Student: What is the target?

Tutor: Coenzyme Q-binding protein COQ10 from Rhodothalassium salexigens, possibly just one domain of it. The site is a largely hydrophobic surface formed by a helix and neighbouring loops and strands.

Student: The target sequence is MATLSLARDVTFPRDHVYDIVADVARYPDFLPGFQAVRVEGHRGHELIVRQSLGLKGLRQTFRTYATFDRPNWIRIRTTERPFRTLDQVWRFEEPKSHQTRVRLDVEYTFSDPLVKRFSERLFPFLMRQSMDAFIDRARRTDPRRAGHNR

The starting design, a helical minibinder, is DDDDEDEDDDDEEEEEERSVLQILFFKSMVLKVLEHLFRKSGGSSEGRRENRSKAKAMLELFQENRDLFISLGRRVRRYYRRIRRRLKRLLRR

Predicted starting complex, target first:
């Protein structure tokens, strides 16, 4: 079991950042390597999300199961290849007006020891870049910035 | 000189190929991220240096156990070389 913890402090509303991360259908628009995301339905309180990632020809398609407690947290889990387990928990705190702390805690294992050996070192880099891409998307779409043309 | 009639080994080769293709999948994700970072940094010399350092580090990591990737078959070799080539192209920018 490997773990990763990330945090970022940003200067836009918590609800805005939360909604960027929660809108899984939009991931292909701004997350590198996301080819397609389709919401397939629900399993109890879990949203069933099918995502395809990677280069054409090397694409991995697998389901994740997401639960939401807006605007506090999002949990995304899978047990499908290439993972044996993946458990991501996003947390959003607003200690001050217009100041948001975004946290990501990931626990992960790979289904295959060979995949683990060669890929485990790459995964933290991929997660850090995903966090930065979410923050960049939130910054570019901040409602206060988008209203400049009035 | 050649073991091409080992039919029981086909299942092992297919499973090893699947594992290596999953490894190449992760490497391809790293490539997509780096390509994105190079586009995002624009003309900033500091941003370009940082991204080049990341790409060089990833190229070195990609070349670990190169013989595994080029020995498993045409499909694996093709994708490995394609990823490596695209990464090297970033370093020329």

How do we judge edits to the binder?

Tutor: Each mutant is compared with the reference, the best design so far. All structures and binding outcomes here are computed, and none comes from an assay.

Student: What do R18K, S19L, Q22D and L61I do?

Tutor: Predicted affinity is higher, and this becomes the reference. In binder helix 1, D22 adds a salt bridge to target R81 and hydrogen bonds to Q60 and S111. K18 packs against R81, where arginine brought like charges close. L19 trades a hydrogen bond to target D112 for packing on D112 and L114, while helix 2's I61 adds target R121. Better charge matching plausibly helps, though no edit is isolated.

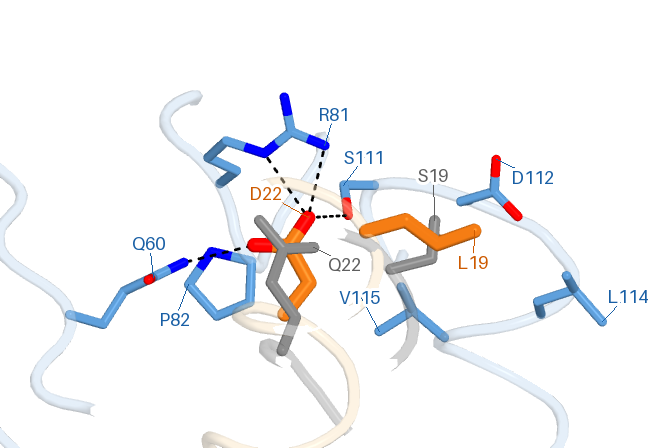
Q22D and S19L near target Q60, R81, S111 and L114, with old side chains gray, new ones orange and target residues blue. These views use one predicted model apiece and draw its polar contacts as dashes; the text goes by what most predictions agree on, which may be fewer bonds.

Student: And F26L, M29F and L68I?

Tutor: Predicted affinity is much lower, with no reliable pose to interpret. In the reference, binder F26 fills a pocket including target F83, F110 and F123, M29 meets L53 and L126, and L68 meets F118. Reshaping these side chains may spoil the fit.

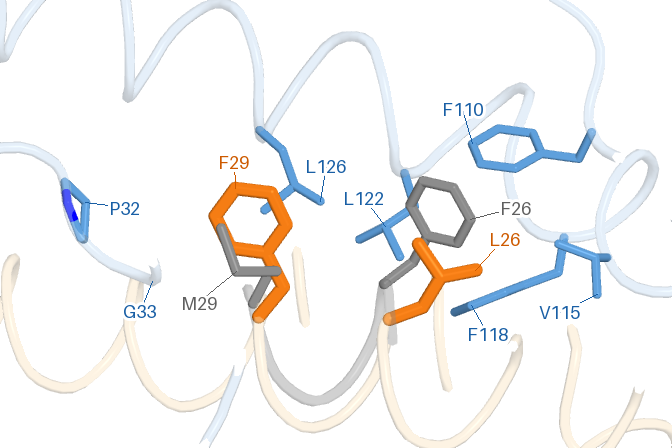
F26L and M29F near target G33, F110 and L126.

Student: What about F26V, V33P and N65I?

Tutor: Predicted affinity falls far, and placement is again uncertain. Valine is small for that pocket, proline could distort helix 1, and isoleucine cannot make binder N65's hydrogen bond to target R117.

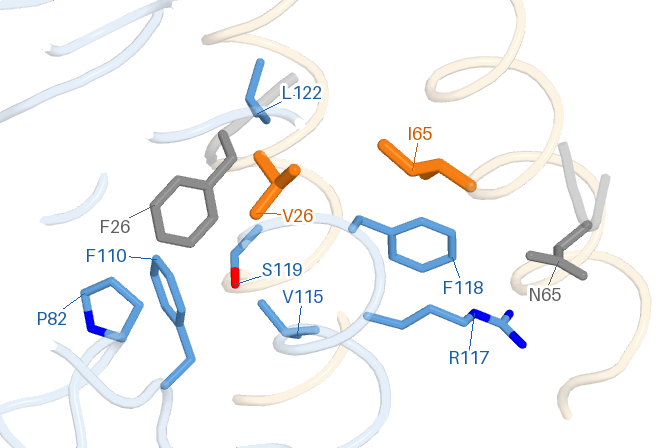
F26V and N65I near target F110, R117 and F118.

Student: F25Q, F26L, K54E and F69P?

Tutor: They give much lower predicted affinity. Binder Q25 keeps target L53 but loses Q60 and P82, and L26 misses the pocket's F83, F110 and F123. E54 still touches target F125, while P69 leaves F118 and may disrupt helix 2.

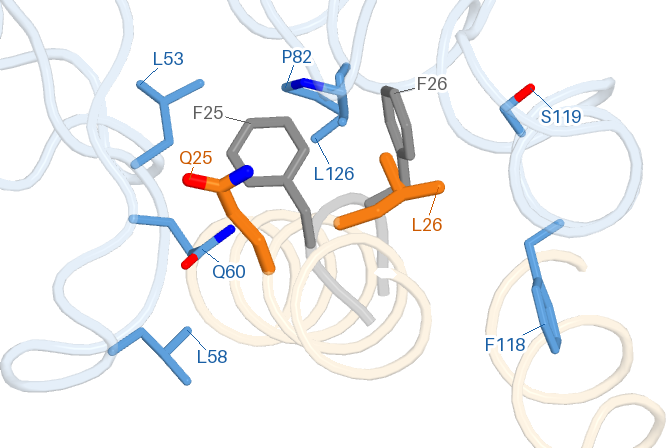
F26L and F25Q near target L53, Q60, P82 and F118.

Student: How do M29Y, Y79W and I83N fare?

Tutor: Predicted affinity is far lower. Binder Y29 keeps methionine's partners, but helix 3 lets go of target L58 and L55 at positions 79 and 83. Losing that hydrophobic cover may matter.

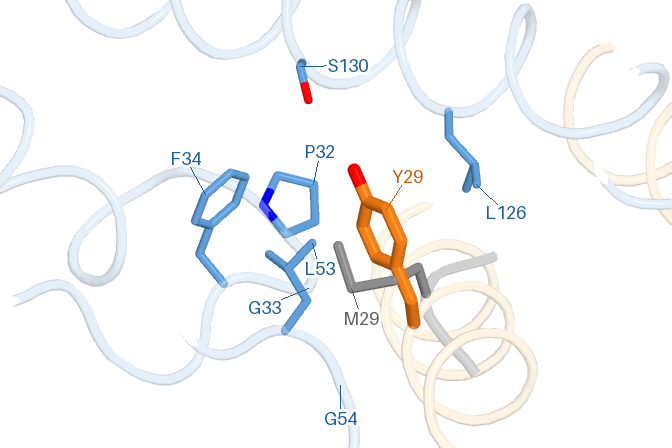
M29Y near target G33, L53 and L126.

Student: Just M58L and V76T?

Tutor: Much lower predicted affinity. Binder residue 58 still touches target F125, and 76 has no steady contact either way. Binder D22 loses target S111 and V115, but the local contacts don't explain why.

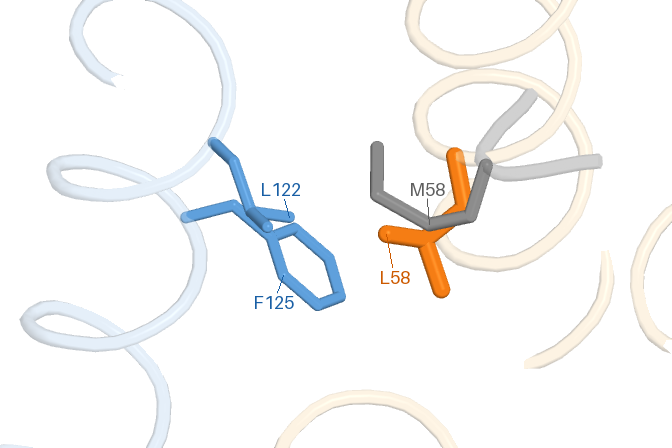
M58L near target L122 and F125.

Student: L21R, F25L and K40R?

Tutor: Predicted affinity is essentially unchanged, so the reference stays. Binder R21 swaps packing on target L58 for a hydrogen bond to R59's backbone. L25 keeps phenylalanine's partners, suggesting the ring is dispensable. R40 retains the salt bridge to target D136 but approaches the like-charged R140.

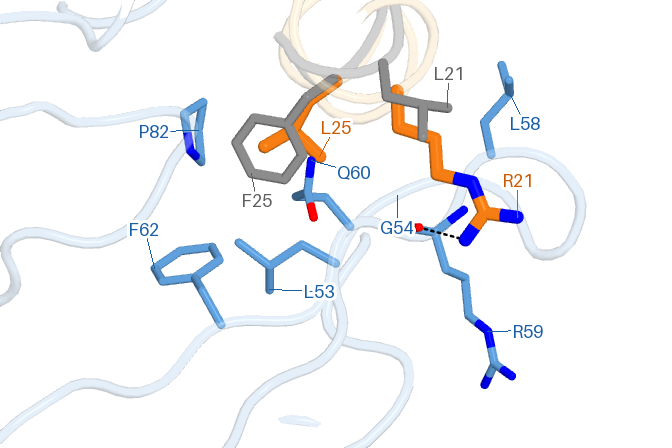
F25L and L21R near target L53, R59, Q60 and P82.

Student: What follows from L19Y, I23H, F26I and F69Y?

Tutor: A large drop in predicted affinity. Binder positions 19 and 23 both lose target L114, I26 retains only F110 and S119, and Y69 leaves F118. Hydrophobic packing thins along the target helix, a likely cause.

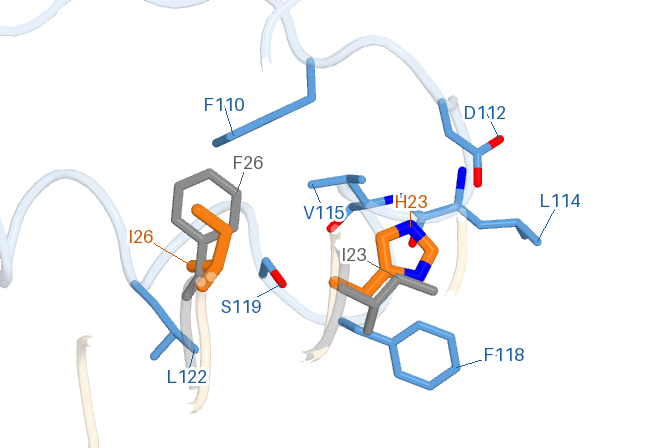
F26I and I23H near target F110, L114 and S119.

Student: I23W with H36Y?

Tutor: Predicted affinity is much lower. Binder Y36 touches target P32 as histidine did, but W23 keeps only F118, losing L114 and V115. Binder D22's hydrogen bonds also go, so tryptophan's bulk may displace helix 1.

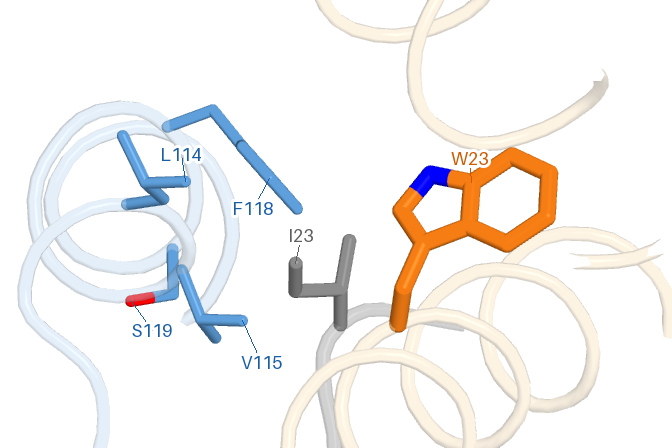
I23W near target L114, V115 and F118.

Student: E15P, L31E and L34M?

Tutor: Here predicted affinity ends up far lower. Binder P15 gives up a marginal contact with target R81, and M34 loses F125. E31 sets a charge against the target's nonpolar L55, probably a poor match.

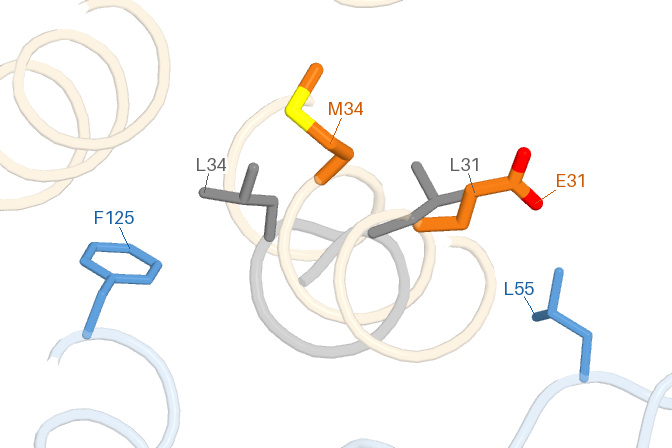
L31E and L34M near target L55 and F125.

Student: And V30Y with F69L?

Tutor: Predicted affinity is lower. Binder L69 still meets target F118, but Y30 loses L126, and binder L34 and M58 lose target F125. Tyrosine may be too large where valine fitted.

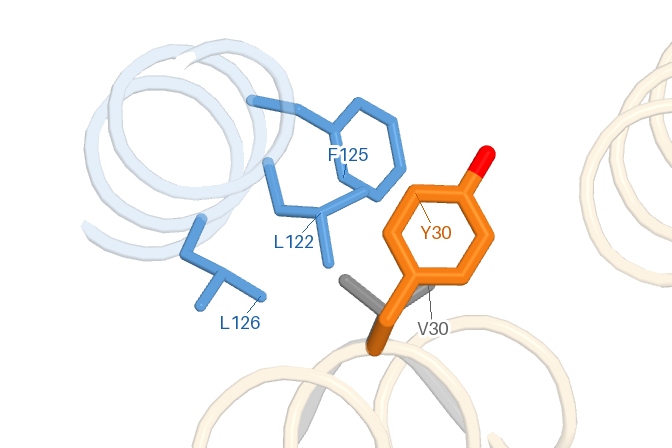
V30Y near target L122, F125 and L126.

Student: L24V, F26M, L34F and N65L?

Tutor: Predicted affinity is far lower, and the pose is too uncertain to read. The original side chains touch target L58, the pocket, F125 and R117, respectively, so several supports change at once.

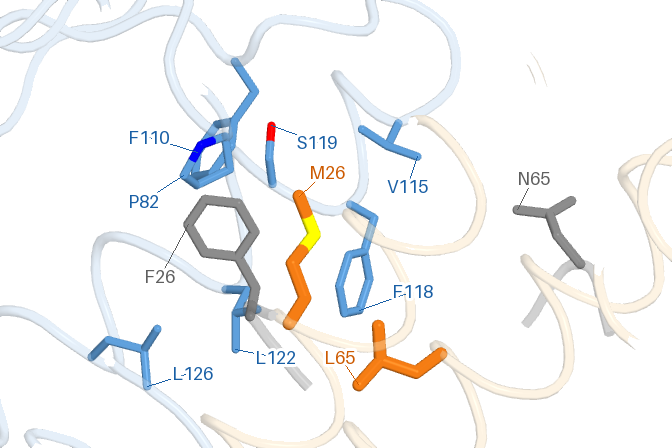
F26M and N65L near target F110, F118 and L122.

Student: What of L19Q, F62I and E64D?

Tutor: This mutant has much lower predicted affinity. The binder's polar Q19 loses target L114, while I62 keeps L122. D64 loses the salt bridge to target R121, perhaps because aspartate is shorter than glutamate.

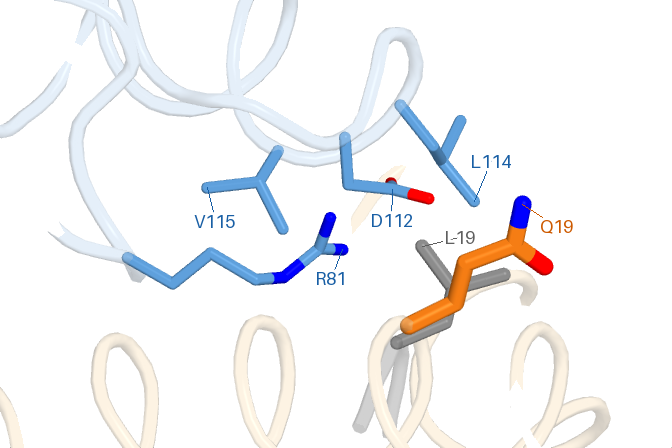
L19Q near target D112 and L114.

Student: I23L, K32S, K54W and Y79I?

Tutor: Predicted affinity drops steeply. Binder L23 loses target L114, and little S32 only grazes G33 and L55, where lysine packed. W54 and I79 keep their partners, so the helix 1 edits seem likelier causes.

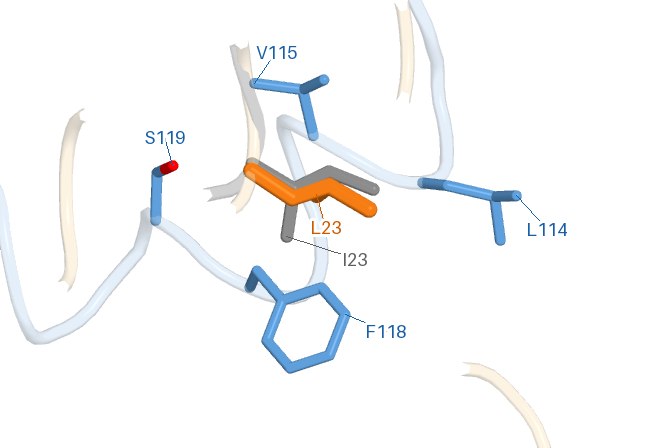
I23L near target L114, V115 and F118.

Student: L21R together with V76T?

Tutor: Predicted affinity is higher, making this the reference. Binder R21 leaves target L58, hydrogen-bonds to R59's backbone and packs against Q60, while binder E15 gains a salt bridge to target R81. T76 makes no steady contact. These polar gains may help, and V76T's presence here casts suspicion on M58L in the earlier pair.

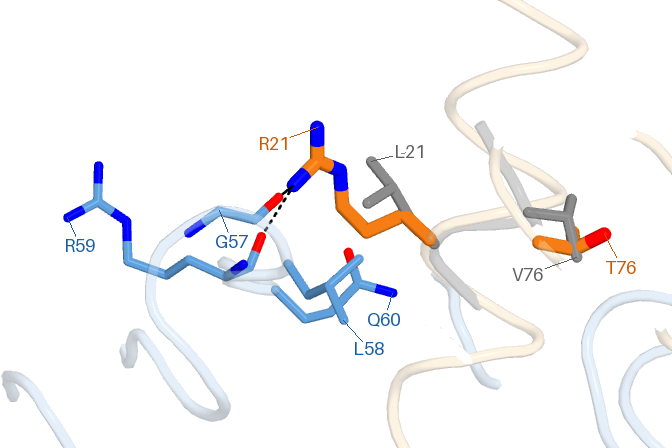
L21R and V76T, with target L58, R59 and Q60.

Student: F26L, M58L and D67G?

Tutor: Predicted affinity is much lower. Binder L26 keeps only target F110, and L58 leaves target F125, merely brushing L122. Position 67 has no steady contact before or after, though glycine may loosen helix 2. An underfilled pocket is a plausible explanation.

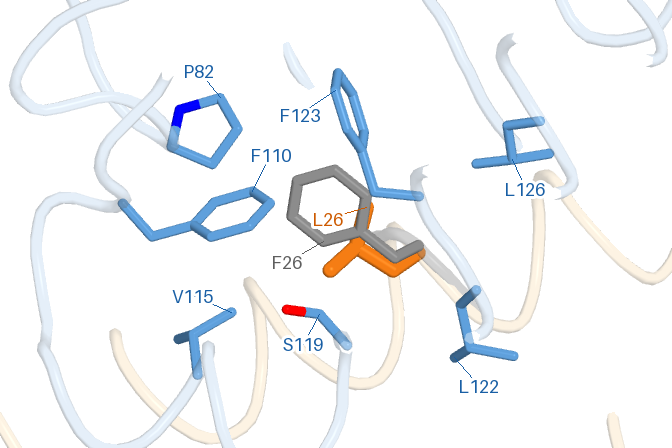
F26L near target F110, F123 and L126.

Student: F25L, K27E and Y79F?

Tutor: Predicted affinity is higher, and these edits are kept. Binder L25 holds the same partners. E27 packs against target F118, replacing lysine's hydrogen bond to that backbone and its contact with L122. F79 adds target L55 to L58, plausibly suiting that nonpolar loop, although binder R21 loses target R59 and Q60. The credit cannot be divided.

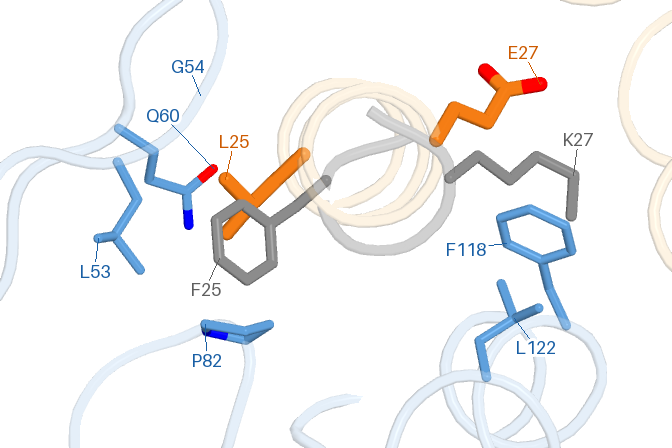
F25L and K27E near target L53, P82 and F118.

Student: Which design is best overall?

Tutor: That last reference, with a confidently modelled interface and much higher predicted affinity than the start. It carries R18K, S19L, L21R, Q22D, F25L, K27E, L61I, V76T and Y79F, and reads DDDDEDEDDDDEEEEEEKLVRDILLFESMVLKVLEHLFRKSGGSSEGRRENRSKAKAMLEIFQENRDLFISLGRRTRRFYRRIRRRLKRLLRR

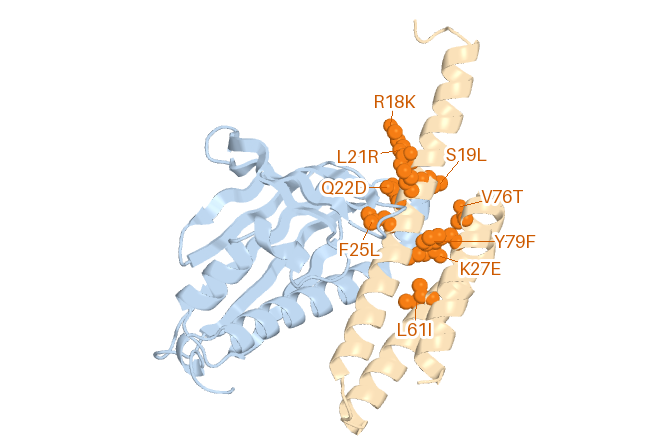
The final complex, with the target pale blue, the binder pale orange and side chains differing from the start as orange spheres.

Student: So what does this target want?

Tutor: The predictions favor a hydrophobic helix 1 face centred on binder F26. Every mutant replacing it has much lower predicted affinity, although other edits always come along. Around it, they favor L19 and I23 near target L114 and V115, M29 and compact V30 near target L126, and L34 and M58 against target F125. Leucine suffices at binder position 25, and F79 suits target L55 and L58.

At the edges, they favor binder acids facing target arginines: E15 and D22 for R81, and E64 for R121, with N65 hydrogen-bonding to R117. They disfavor shrinking binder residue 26, adding bulk at 23 or 30, putting polar groups at 19 or 31, and placing proline in the helices, though each of these is inferred from combined edits.